# Design review: a minibinder for a bacterial NifU C-terminal domain protein

The starting design was an 84-residue minibinder against a bacterial NIF system FeS cluster assembly NifU C-terminal domain-containing protein. All structures and binding changes described here were computed, not measured.

Target sequence: MTQAWDDLPPTREAVESWLDQIRPALVADGGNVELNVVDRDGTVRIALEGACTDCPTRLATLRPGIEEPLREALAGIPAVIAVDS

Starting binder: SLRREIERLIRLLERNAHIEGAKFSITILEMALEKVFRLGEEFRIKLREFERAFKEALKAGDEEAASEINFMYGFELIKLVIAN

A model of the two together, with the target as the first chain:
Amino acid sequence: MTQAWDDLPPTREAVESWLDQIRPALVADGGNVELNVVDRDGTVRIALEGACTDCPTRLATLRPGIEEPLREALAGIPAVIAVDS
Amino acid sequence: SLRREIERLIRLLERNAHIEGAKFSITILEMALEKVFRLGEEFRIKLREFERAFKEALKAGDEEAASEINFMYGFELIKLVIAN
């Protein structure tokens, strides 16, 4: 039997709904997250705003802080990729 | 109580709101207060670690470290808040 992540990719709406749970905290600090696309294979591409470009630890925590819980919450996401906005 | 511990850390972060990530973590802590009865020991342990680390960074005058602490622990805490 395949794992849950082998199921259909999530809808854009499901991903956006999950991101809305963390968005208030990002916005409060002057940042944001924008959903660019959910690819046909389920890969989620997001843009992060307001991130400290000279703070590698912030980038290292932003990726696991979004990617891991998002993939745990929604089936069908093989990867989450942060792109420049 | 956990509520009082959360409120104490909020006040500390508010006094240092110029440090990046302070408002990120304050917002998360306010979300935590709305469901404080659902939060358990793991949240309390991380909360205390956050407060300790932030105070140590302030004592060292290291605002870059304090900012990193805000984001690192903010993400750790919001995972627990969303999960409950």

The binder sat on the target mainly through helices 2 and 4. On helix 2, K23, F24, T27 and I28 covered a target patch formed by P24, A25, L26, A28 and D29. Binder K23, F24 and the loop residue G21 made backbone hydrogen bonds to target D29. Along helix 4, E68 met target T57, F75 lay against target T61, G65 and I66, and I78, K79 and I82 touched target I22, P69 and Q21, respectively.

Each mutant was built on, and compared with, the working design, meaning the best design up to that point.

## Helix 4 and the backbone contacts to target D29

Modeling suggested that, upon K23H/I82T, the binder lost affinity for the target. H23 still rested on target A28 but gave up the lysine's contacts with D29, while T82 stayed against target Q21. The backbone hydrogen bond from binder F24 to D29 also disappeared, as did the contact of binder E68 with target T57. A looser hold on D29 may have contributed, although the mutations were not separated.

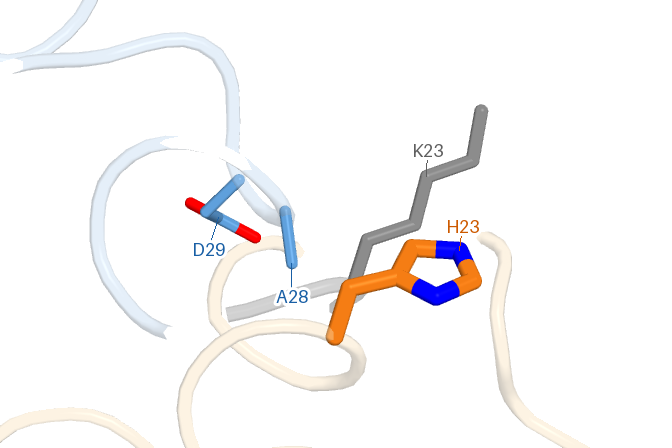
K23H beside target A28 and D29, with the old side chain in gray, the new one in orange and target residues in blue. Each close-up shows one of several predicted models, with close polar atoms joined by dashes; only those that persist from model to model count as bonds in the text.

With F75E in place, predicted binding was far weaker than for the working design. The phenylalanine had covered target T61, G65 and I66, and the mutant could not be placed reliably on the target. Burying a carboxylate against this largely nonpolar surface was probably too costly.

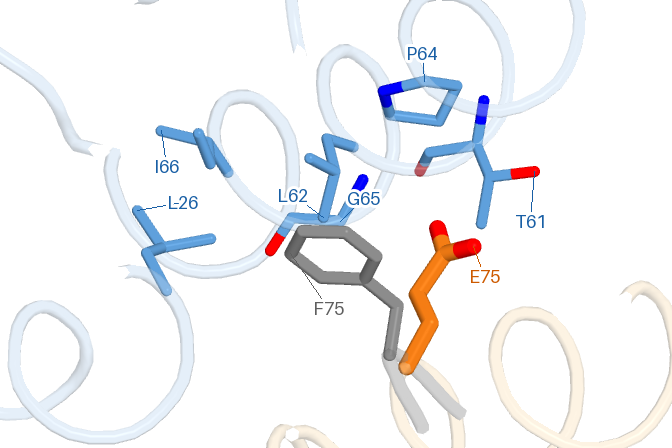
F75E among target L26, T61, L62, P64, G65 and I66.

Computed affinity following I82A turned out lower. Isoleucine had leaned on target Q21, whereas alanine only grazed target W18 and Q21. Binder K23 and F24 also lost their backbone hydrogen bonds to target D29, suggesting that bulk at the end of helix 4 helped seat the whole binder.

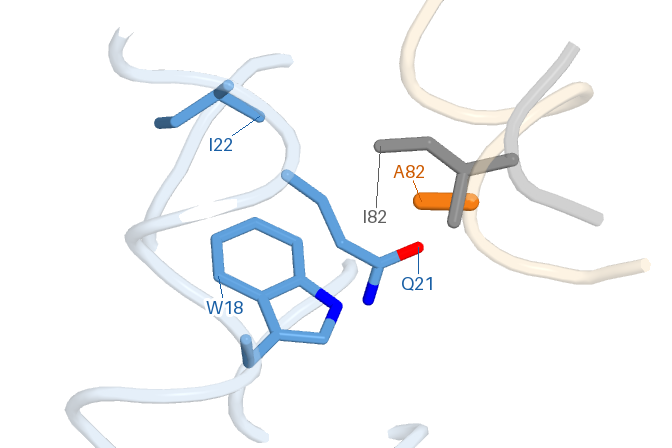
I82A near target W18, Q21 and I22.

Upon E68S, the binder was predicted to retain its affinity. The shorter serine only brushed target T57, where glutamate had made fuller contact, so the glutamate apparently contributed little overall.

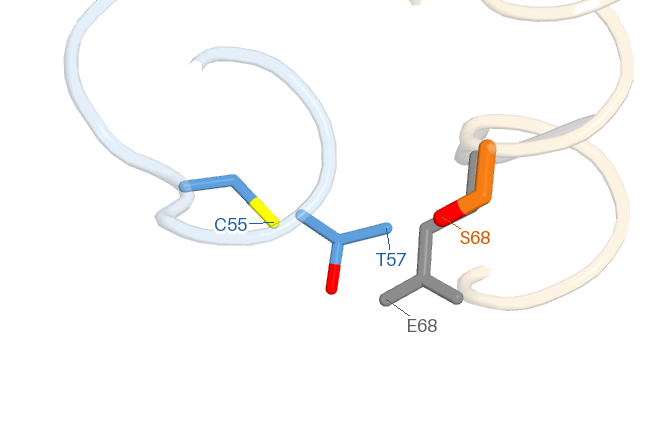
E68S beside target C55 and T57.

With M31I/F75R in place, modeled binding was far weaker. M31, on helix 2, had scarcely reached target Q21, whereas F75 had been seated on target T61, G65 and I66. The mutant gave no dependable bound structure. As with F75E, charge at position 75 was the likely problem, though M31I could not be excluded.

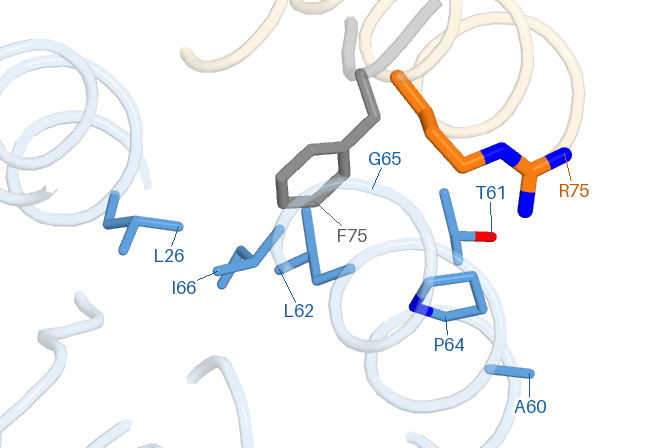
F75R among target L26, A60, T61, L62, P64, G65 and I66.

Predicted affinity following G21N/K23E came out far lower. Both original residues had made backbone hydrogen bonds to target D29, and no trustworthy complex emerged for the mutant. Glutamate may have repelled D29, or the loop may have needed a conformation that glycine adopts more easily than other residues.

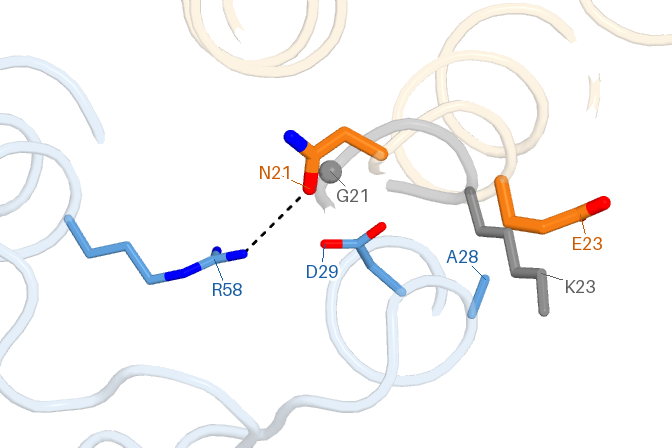
G21N and K23E near target A28, D29 and R58.

Modeling suggested that G21Y/I82D cost the binder much of its affinity. G21 had bonded to target D29 and I82 had rested on target Q21, but the mutant's placement was too uncertain to assign new contacts. Crowding in the loop and a charge replacing a nonpolar contact were both plausible causes.

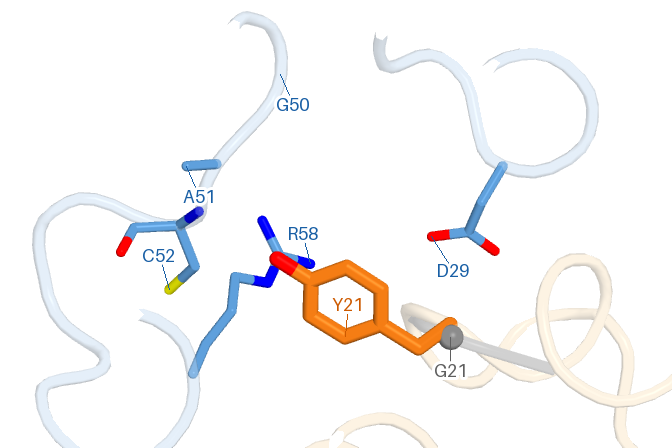
G21Y, with the mutant laid onto the earlier design's pose, near target D29, G50, A51, C52 and R58.

## The middle of helix 4 and its surroundings

With E68L in place, predicted binding was stronger than for the working design. Leucine kept the contact with target T57, and binder F71, a turn along the helix, gained one with target T61. Since serine had made no clear difference, the benefit probably came from added nonpolar bulk more than from removing the charge. E68L was carried forward.

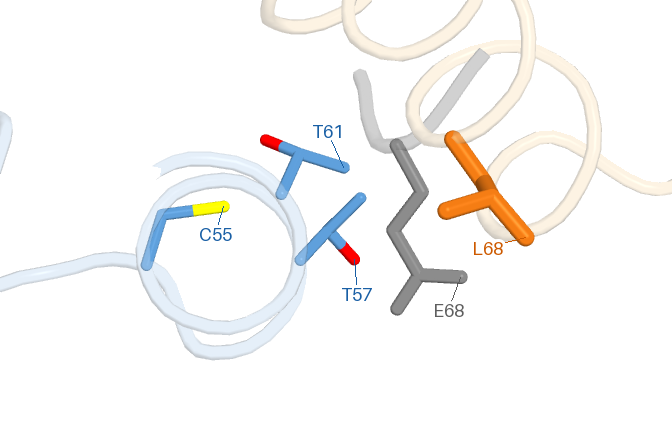
E68L beside target C55, T57 and T61.

Computed affinity following K23M/F75V/K79E was essentially unchanged. M23 stayed on target A28. Where F75 had touched target T61, L62, G65 and I66, valine reached only G65, although binder F24 picked up L62. E79 remained on target P69 but lay near the like charge of target E72. The contacts did not readily explain this tolerance, but a smaller nonpolar residue at 75 appeared acceptable where charged ones had not been. The mutations were not kept.

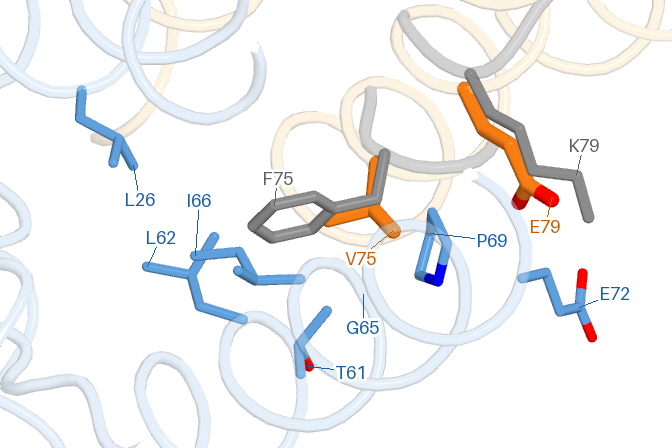
F75V and K79E among target L26, T61, L62, G65, I66, P69 and E72.

Modeling suggested that, upon E20K/K23S/F71Y, the binder retained its affinity. Y71 added a hydrogen bond to target D29 and kept the ring against target R58 and T61, while S23 still met target A28. In the loop, K20 lost the glutamate's salt bridge to target R58 and contact with target C55, though it also removed a like charge near D29. Binder G21 lost its bond to D29. Gains and losses may have canceled, and the working design stayed as it was.

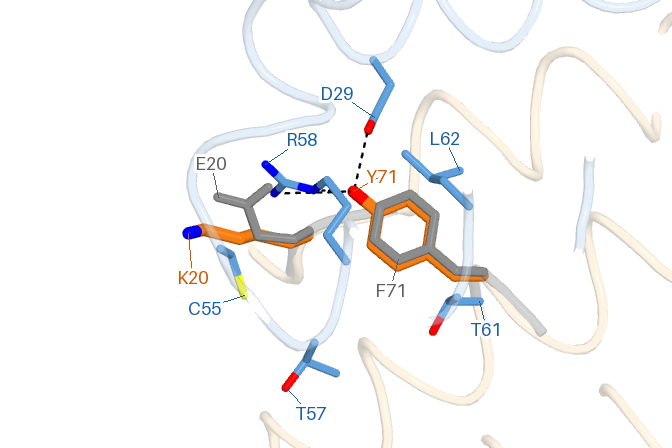
F71Y and E20K near target D29, C55, T57, R58, T61 and L62.

With F71Y/F75W in place, binding was predicted to be stronger. Y71 hydrogen-bonded to target D29 and R58, which a phenylalanine side chain cannot do. W75 kept the old ring's contacts, extended to target I22 and L26, and hydrogen-bonded to target T61, while binder F24 let go of L26. Aromatics with a polar group seemed to suit this mixed surface, though neither mutation was tested alone. Both joined the working design.

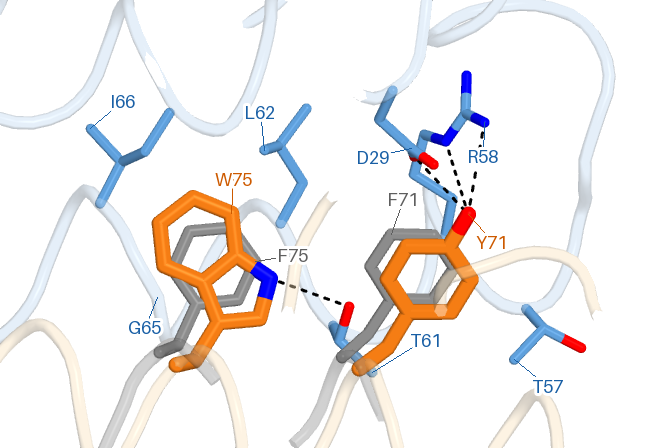
F71Y and F75W among target D29, T57, R58, T61, L62, G65 and I66.

## Helix 2, the preceding loop and neighbors on helix 4

Modeled affinity following K23M/T27F turned out about the same. F27 covered target P24, A25 and A28 just as threonine had, and M23 only skimmed target A28 and D29, where lysine had rested on A28. The larger side chain at 27 found no new partner, and neither mutation was kept.

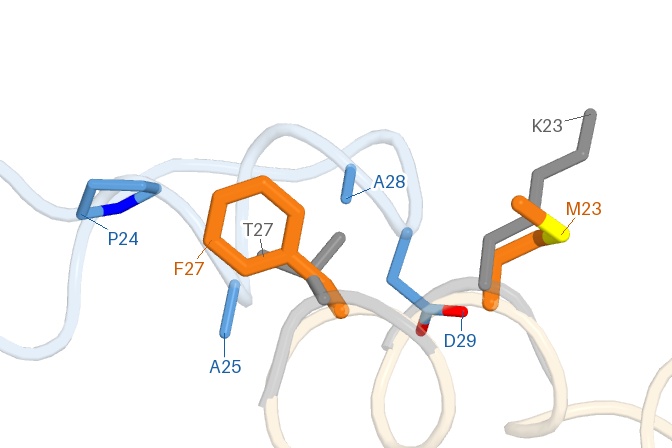
T27F and K23M beside target P24, A25, A28 and D29.

Upon M31R/Y71F/W75F, the binder was predicted to lose affinity. Restoring the phenylalanines removed the side-chain hydrogen bonds to target D29, R58 and T61 and shrank the area these positions covered. R31 gained a hydrogen bond to the backbone of target Q21, binder K23 regained its backbone bond to D29, and binder F24 returned to target L26. The net loss supported the value of the Y71/W75 pair, which stayed, although M31R may have had its own cost.

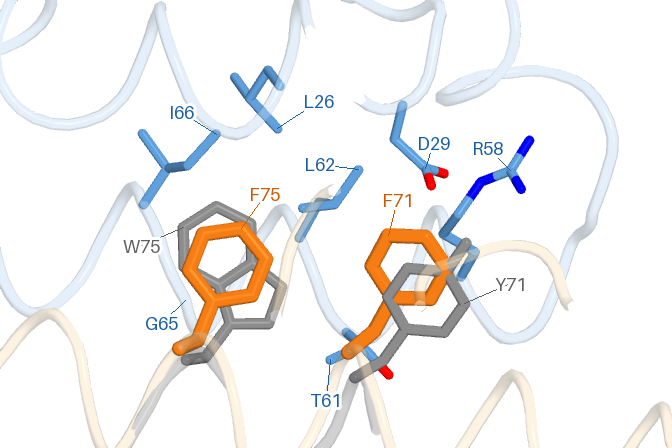
Y71F and W75F among target L26, D29, R58, T61, L62, G65 and I66.

With E20R in place, computed binding was about the same as for the working design. By this stage the glutamate only grazed target C55 and R58, so there was probably little to lose by reversing its charge. Arginine settled against C55 without clear benefit and was not adopted on its own.

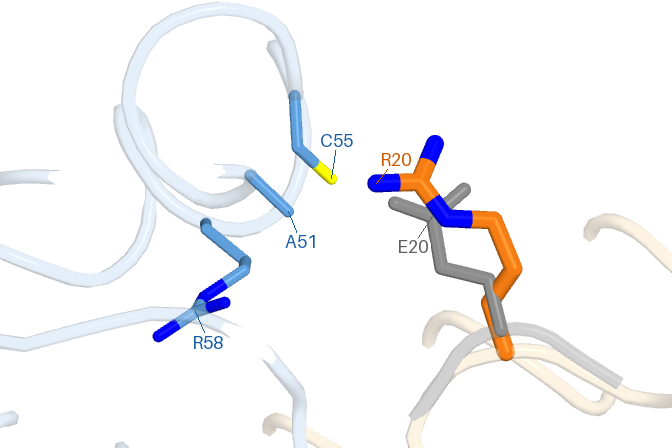
E20R near target A51, C55 and R58.

Predicted affinity following F24A/I28V turned out far lower. Binder A24 still touched target A25 and D29, while V28 nearly lost the isoleucine's contact with A25. These modest contact changes did not account for so large a drop. Trimming neighboring hydrophobic side chains together may have left a cavity or weakened the support for helix 2. The working design was unchanged.

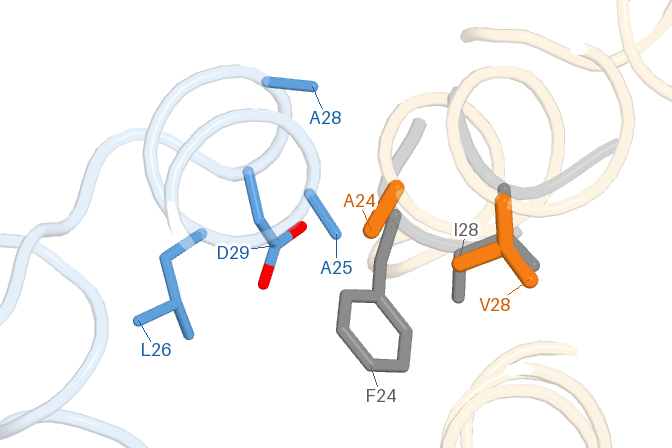
F24A and I28V beside target A25, L26, A28 and D29.

Modeling suggested that, upon E20R/F24L/I78L, the binder gained affinity. L24 kept target A25 and D29, L78 kept target I22, and R20 only brushed target P56 and T57. The larger changes were elsewhere on helix 4: Y71 reached target A60, M72 met target P64, and W75 hydrogen-bonded to the A60 backbone. In exchange, binder L68, Y71 and W75 released target T57, R58 and I22, respectively. Because E20R alone had been neutral, the leucines may have let the helix reseat, but their roles were not isolated. All three mutations were kept.

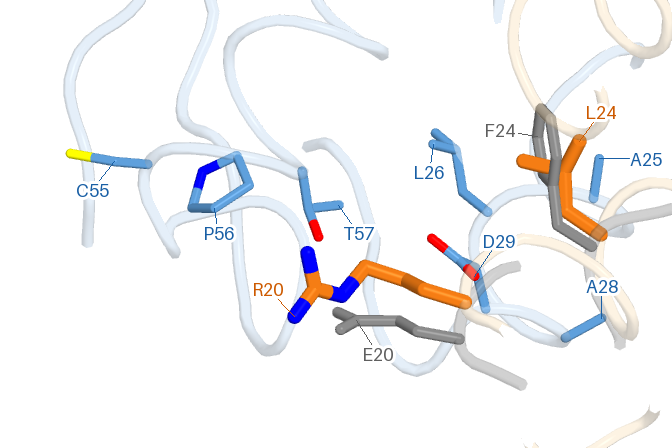
F24L and E20R near target A25, L26, A28, D29, C55, P56 and T57.

## The whole interface

The best design overall was E20R/F24L/E68L/F71Y/F75W/I78L, which was predicted to bind far better than the start and had a confidently modeled interface.

Final binder: SLRREIERLIRLLERNAHIRGAKLSITILEMALEKVFRLGEEFRIKLREFERAFKEALKAGDEEAASLINYMYGWELLKLVIAN

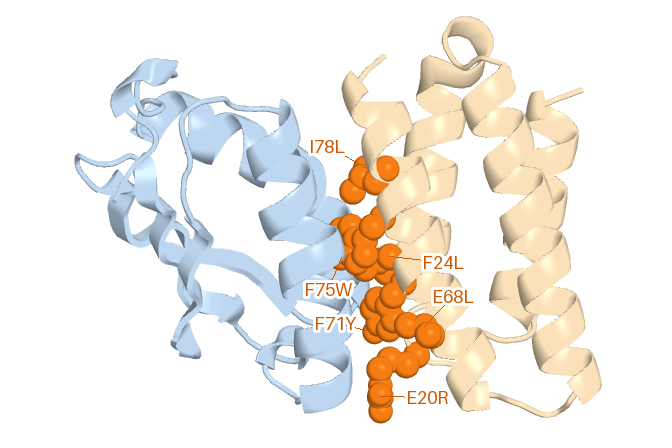
The final complex, with the target in pale blue, the binder in pale orange and side chains that differ from the start as orange spheres.

The predictions favored an interface centered on binder Y71 and W75, aromatics that can both pack and donate hydrogen bonds. In the final model, tyrosine bonded to target D29, while tryptophan covered target L26, T61, P64 and G65 and bonded to the backbone of target A60. Around them, the favored side chains were sizable and nonpolar: L24 and I28 over target A25, L78 on target I22, I82 on target Q21, and leucine at 68, although its direct contact did not persist.

Binder positions 20, 27 and 79 were more permissive, even though K79 ended in a salt bridge with target E72, and position 23 accepted methionine or serine in combination with other changes. The predictions argued against charge at 75, a smaller residue at 82, and shrinking 24 and 28 together. On the less direct evidence of double mutants, they also favored keeping glycine at 21 and avoiding histidine or glutamate at 23, next to target D29.